Q: The target is a helix-turn-helix domain-containing protein from Actinomycetes: MYHSAIKNLMPDARRQLASRLRAMRLARFLTQHDLSERSGLGRATIARIEAGVTAPRMRTVRALAQALDVAPGELVPDPESLWREGL

The starting antibody Fv, numbered sequentially along each chain, is: VH: EVQLVESGGGLVQPGGSLRLSCAASGYTFTGYPMNWVRQAPGKGLEWMGWIVGGDGSTIYADSVKGRFTFSLDTSKSTAYLQMNSLRAEDTAVYYCARDPNYNDGSYWGQGTLVTVSS VL: DIQMTQSPSSLSASVGDRVTITCKASQNVNDELAWYQQKPGKAPKALIYSADNLQSGVPYRFSGSGSGTDFTLTISSLQPEDFATYYCQQDHDLPLTFGQGTKVEIK

A: Every structure and binding outcome here is a computed prediction, and none is measured.

Q: Take H:Y32W, with H: marking the heavy chain, L: the light, and no prefix the target. This CDR-H1 tyrosine only grazes V53. Does binding go up, go down or stay flat?

A: Down, and far down, in the prediction. The variant has no reliable placement on the target. The larger ring may fit poorly here, but so faint an original contact does not explain the loss.

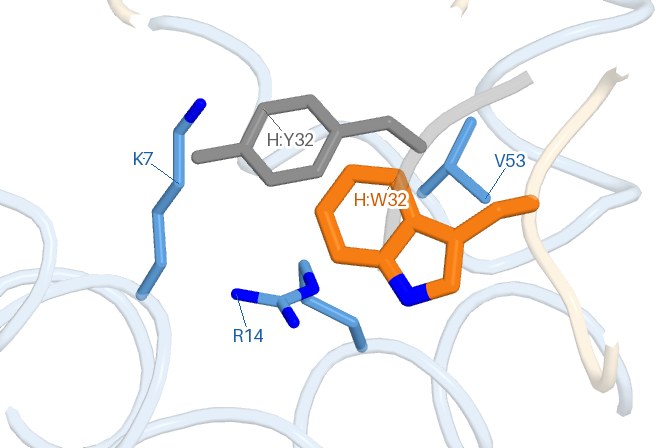
H:Y32W near K7, R14 and V53, with the old side chain gray, the new one orange and target residues blue. Here and below, any dashes link polar atoms that lie close in one sampled model; the text goes by what most predictions agree on, which may be fewer bonds.

Q: H:T30 brushes V53, while H:D99 in CDR-H3 lies against R48 and forms a salt bridge with it. Were the binder to carry H:T30F and H:D99M, how would it fare?

A: Likely worse than the template, our best design so far. The binder shifts: H:F30 meets N8, L9 and M10, H:M99 has no lasting contact, and L:D93 stops packing against R43. H:N101 gains a hydrogen bond to T54. The lost salt bridge or the shift could be responsible.

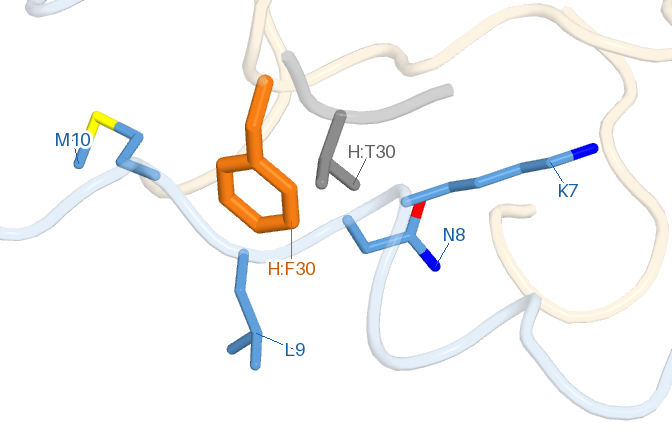
H:T30F near K7, N8, L9 and M10, with the old binder overlaid on the new pose.

Q: Is H:Y32K with L:D93I harmful or helpful? The tyrosine skims V53, and the aspartate, in CDR-L3, rests against R43 in a salt bridge.

A: Very harmful, by prediction, with no dependable binding arrangement. Isoleucine cannot pair with arginine's charge, and lysine brings a positive charge toward an arginine-rich target. Either could contribute.

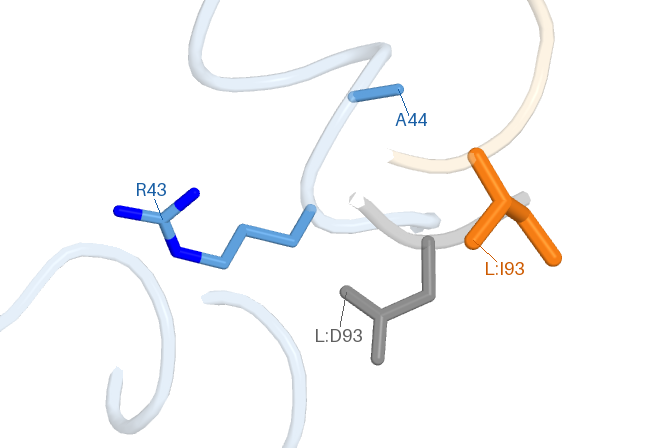
L:D93I beside R43 and A44.

Q: L:H92 sits against G42, and its backbone hydrogen-bonds with those of R43 and A44. Up, down or flat for L:H92L?

A: Sharply down, as modelled, and the binder's position becomes uncertain. Leucine has the same backbone groups, so perhaps its branched, nonpolar side chain suits this close approach to the target's main chain poorly.

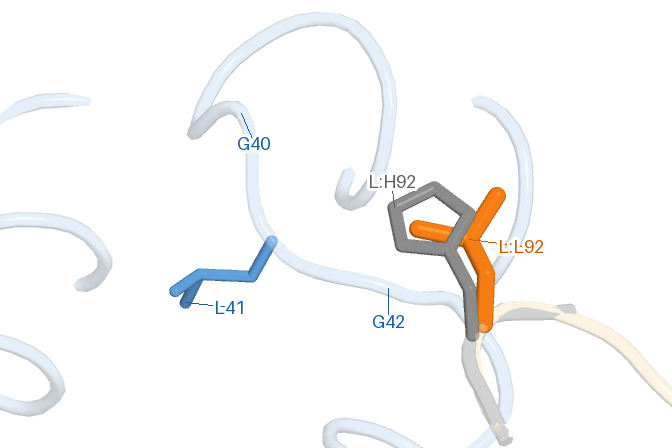
L:H92L beside G40, L41 and G42.

Q: H:W50 in CDR-H2 covers A47 and R48, and L:D91 makes a salt bridge with R48. How would a variant with H:W50N and L:D91W compare?

A: Likely far worse than the template, with no trustworthy complex predicted. Two partners of R48 change at once: a broad ring shrinks and a small acid becomes bulky. Lost packing and crowding are both plausible.

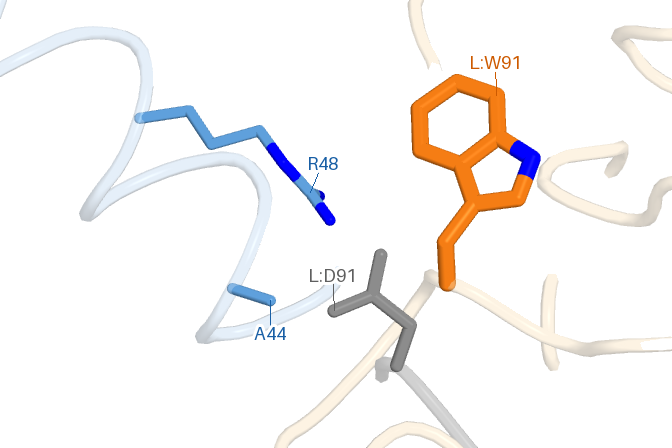
L:D91W beside A44 and R48.

Q: Does H:Y32W help or harm when paired with H:N103S? The tyrosine lightly touches V53, and the CDR-H3 asparagine has no regular partner.

A: The pair is predicted to do great harm, again leaving the placement unresolved. H:Y32W does that alone, so the serine offers no evident rescue.

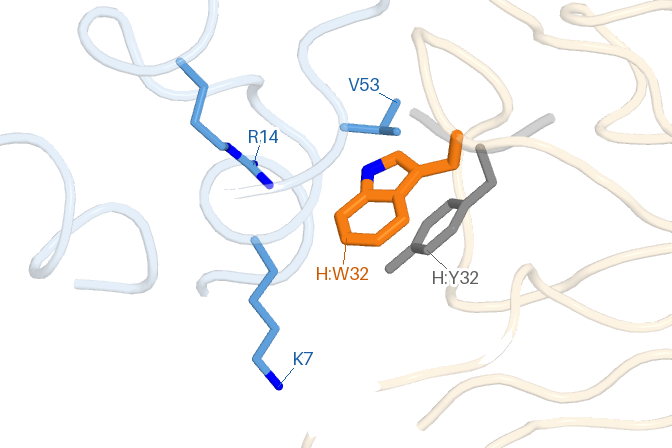
H:Y32W near K7, R14 and V53.

Q: Now L:D93I alone, replacing the aspartate that packs and pairs with R43. Which way does binding move?

A: The prediction goes steeply down, and no convincing pose emerges. This replacement is enough without H:Y32K, which suggests that the charge pairing with R43 helps anchor CDR-L3.

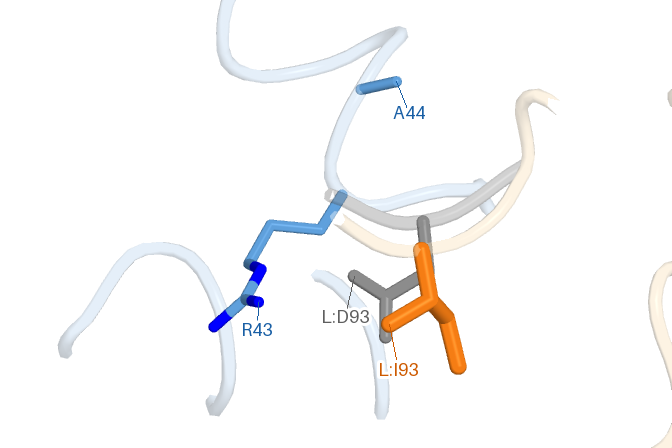
L:D93I beside R43 and A44, with the variant overlaid on the earlier design's pose.

Q: H:V52 lies against A51 and V53. L:L94 contacts A44 and hydrogen-bonds to R43 through its backbone. How would H:V52D with L:L94V fare?

A: Likely much worse than the template; the modelled binder finds no clear seat. Aspartate puts a charge against a nonpolar patch, and valine has less reach than leucine. Their effects cannot be separated.

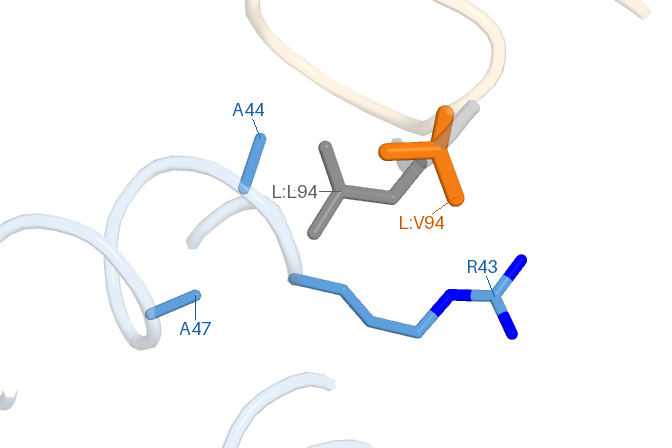
L:L94V beside R43, A44 and A47.

Q: Is H:Y102I with L:L94F harmful or helpful? The CDR-H3 tyrosine hydrogen-bonds to the V53 backbone, and the leucine meets A44 and R43 as before.

A: Helpful, in the prediction, and this variant becomes the template. L:F94 keeps the backbone bond and packs against both R43 and A44, while H:I102 has no consistent contact. Salt bridges appear from H:D104 to R14 and L:D31 to R59. H:Y32 settles against V53, and H:V52 leaves A51. The ring may cover the helix better, though neither replacement is tested alone.

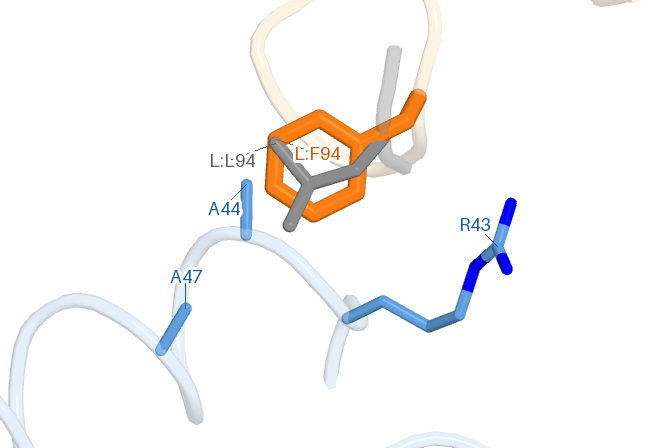
L:L94F beside R43, A44 and A47.

Q: In this template, H:P33 in CDR-H1 only just reaches V53. Up, down or flat for H:P33L?

A: Up, as computed, so the leucine is carried forward. It packs against V53, H:V52 regains A51, and L:E32 hydrogen-bonds to the G42 backbone. H:Y32 loosens from V53, and the H:D104 bridge to R14 and a backbone bond from L:D91 to R48 disappear. The longer nonpolar side chain probably fills space beside the valine.

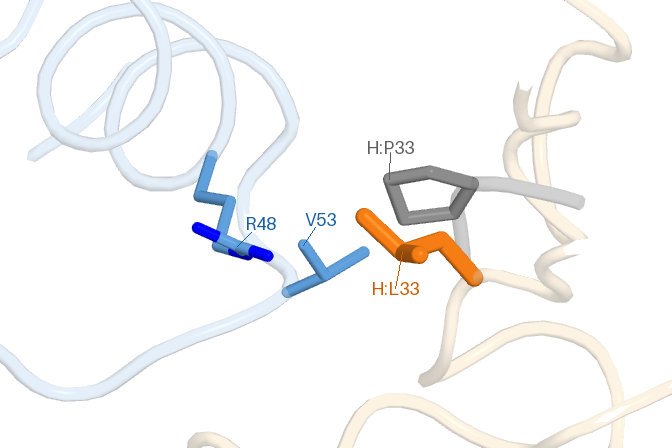
H:P33L beside R48 and V53.

Q: H:D99 and L:D91 each form a salt bridge with R48. Were the binder to carry H:D99N and L:D91Q, how would it do?

A: Likely better than the template, and both replacements are kept. H:N99 hydrogen-bonds to the V53 backbone, and the L:Q91 backbone bonds to R48. L:E32 gives up its G42 bond, packs against T45 and takes over the salt bridge to R48. One acid may be enough for this arginine, with neutral polar groups around it.

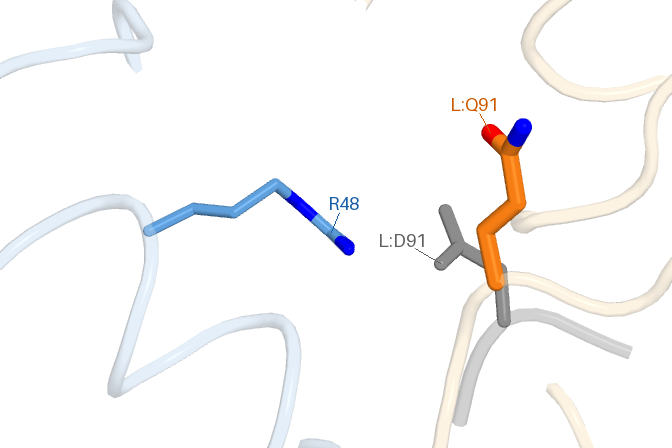
L:D91Q beside R48.

Q: L:D31 in CDR-L1 now has a salt bridge with R57. Is L:D31E harmful or helpful?

A: Neither; it is predicted to be roughly neutral, and the template stands. Glutamate keeps the bridge and adds some packing against R57. The flexible arginine can presumably accommodate either length.

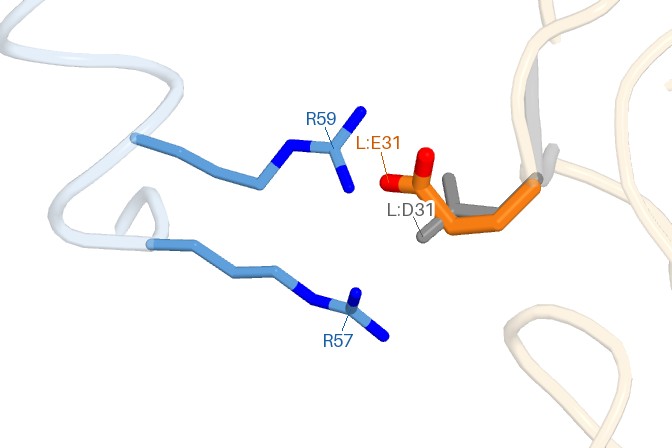
L:D31E near R57 and R59.

Q: Neither H:T28 nor H:T30 holds a lasting contact with the target. Up, down or flat for H:T28F with H:T30L?

A: Flat, by prediction, so neither is kept. H:F28 reaches P11, while H:L30 finds no partner. This edge of the interface seems to offer little reward for nonpolar bulk.

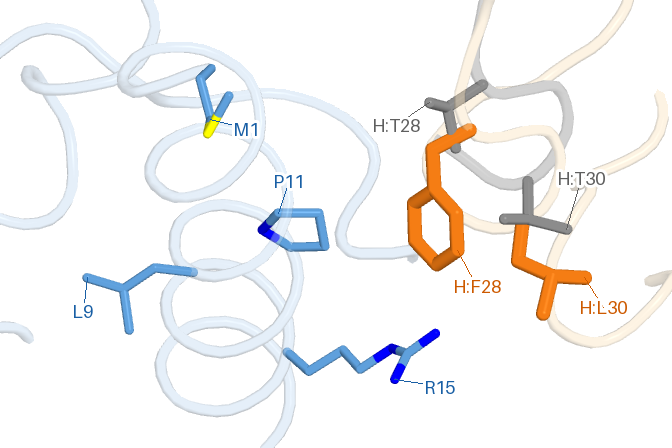
H:T28F and H:T30L near M1, L9, P11 and R15.

Q: L:H92 now lies against L41 and G42, still pairing its backbone with R43 and A44. How would L:H92S fare?

A: Likely on par with the template, which stays. Serine loses that packing but extends the backbone bonding to T45. H:L33 gains contact with R48, H:I102 with W83 and L:S50 with R57, while L:E32 stops packing against T45. Histidine and serine are both polar, which may set them apart from leucine, although that variant had an earlier template.

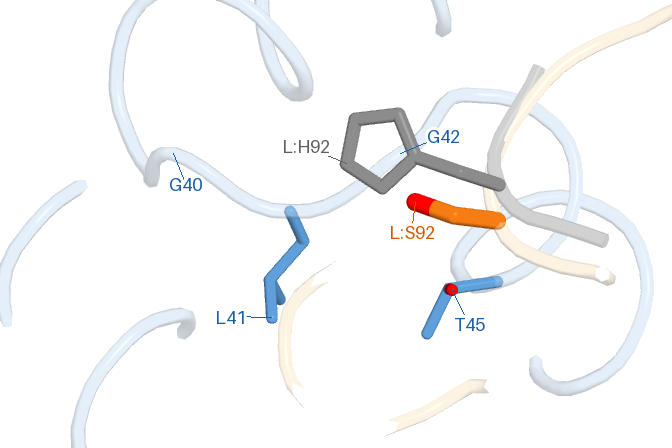
L:H92S beside G40, L41, G42 and T45.

Q: Does L:D31N, which neutralizes the aspartate paired with R57, harm or help?

A: Neither, as modelled, and it is not adopted. Asparagine only brushes R57. With both glutamate and asparagine tolerated, this bridge appears to contribute little.

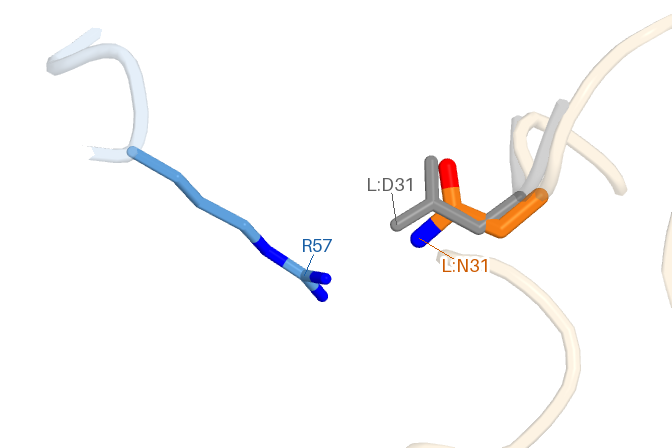
L:D31N beside R57.

Q: H:N101 skims R14, V53, T54 and A55, and L:N30 hydrogen-bonds to the G40 backbone. Up, down or flat for H:N101D with L:N30D?

A: Flat in the prediction, leaving the template unchanged. H:D101 gains a salt bridge with R14, while L:D30 loses the hydrogen bond and merely grazes G40 and L41. Gain and loss may cancel, or both may be small.

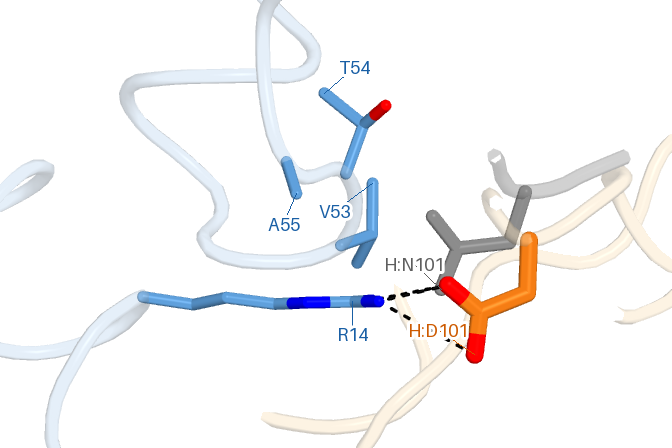
H:N101D near R14, V53, T54 and A55.

Q: H:T28 has no regular partner, and H:I102 now rests on A55 and G86. How would H:T28I with H:I102L compare?

A: Likely level with the template, so neither is retained. H:I28 stays out of steady contact, H:L102 keeps A55 but loses G86, and H:L33 picks up R48. Either nonpolar isomer seems adequate beside A55.

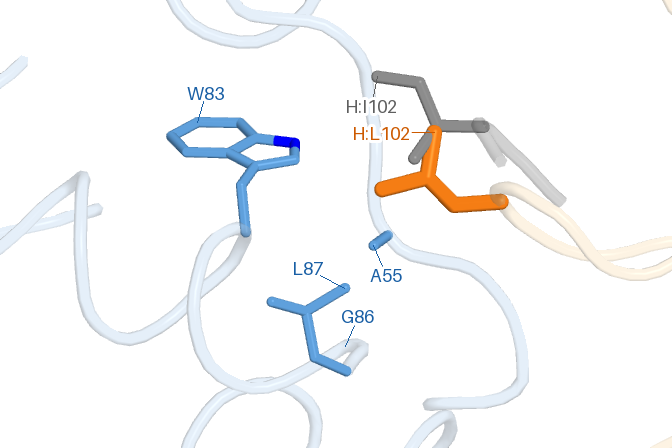
H:I102L near A55, W83, G86 and L87.

Q: H:Y32 is in faint contact with V53, and L:D93 still packs and pairs with R43. Is H:Y32W with L:D93Y harmful or helpful?

A: Very harmful, as predicted, and the template stays. The binder shifts, with H:W32 against I6 and L:Y93 only skimming S36, G42, R43 and A44. The R43 salt bridge goes, as do the H:N99 bond to V53 and the L:E32 bridge to R48. Both positions were sensitive earlier, so either replacement could be responsible.

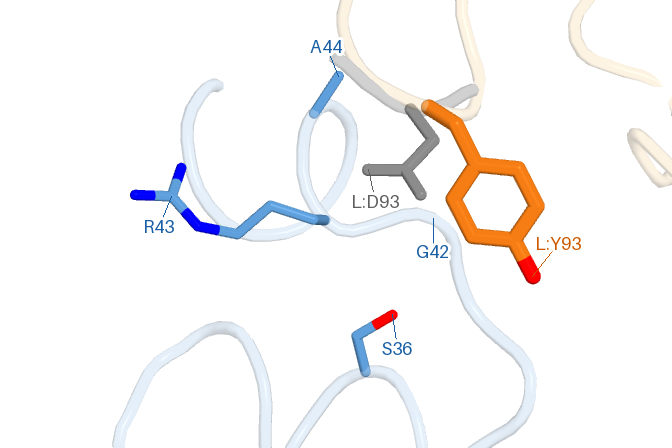
L:D93Y near S36, G42, R43 and A44.

Q: Which design is best overall?

A: The one carrying H:P33L, H:D99N, H:Y102I, L:D91Q and L:L94F. It is predicted to bind far better than the starting antibody, with a confidently modelled interface.

Its sequences are: VH: EVQLVESGGGLVQPGGSLRLSCAASGYTFTGYLMNWVRQAPGKGLEWMGWIVGGDGSTIYADSVKGRFTFSLDTSKSTAYLQMNSLRAEDTAVYYCARNPNINDGSYWGQGTLVTVSS VL: DIQMTQSPSSLSASVGDRVTITCKASQNVNDELAWYQQKPGKAPKALIYSADNLQSGVPYRFSGSGSGTDFTLTISSLQPEDFATYYCQQQHDFPLTFGQGTKVEIK

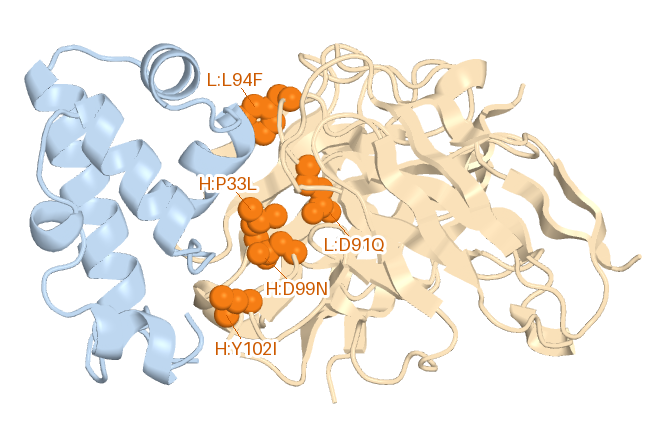
The whole final complex, with the target pale blue, the binder pale orange and side chains that differ from the start as orange spheres.

Q: What does this target want from a binder?

A: The predictions favor a CDR-L3 fitted closely to the stretch from L41 to R48. That means an aspartate at L:93 for R43, a polar residue at L:92 with its backbone bonded to R43 and A44, and a large nonpolar side chain at L:94, where phenylalanine covers R43, A44 and A47. Around R48, they favor H:W50 for packing, L:E32 as the charge partner, and neutral amides at L:91 and H:99, the latter bonding to the V53 backbone.

The nonpolar patch of A51, V53 and A55 suits aliphatic side chains: H:V52, H:L33, and isoleucine or leucine at H:102. Extra bulk at H:28 and charge pairing with R57 bring little predicted benefit.

The clearest things to avoid are tryptophan at H:32, leucine at L:92 and loss of the acid at L:93. Shrinking H:W50 or L:94, charging H:52 and putting a large ring at L:91 also look risky, though each appears only alongside another replacement.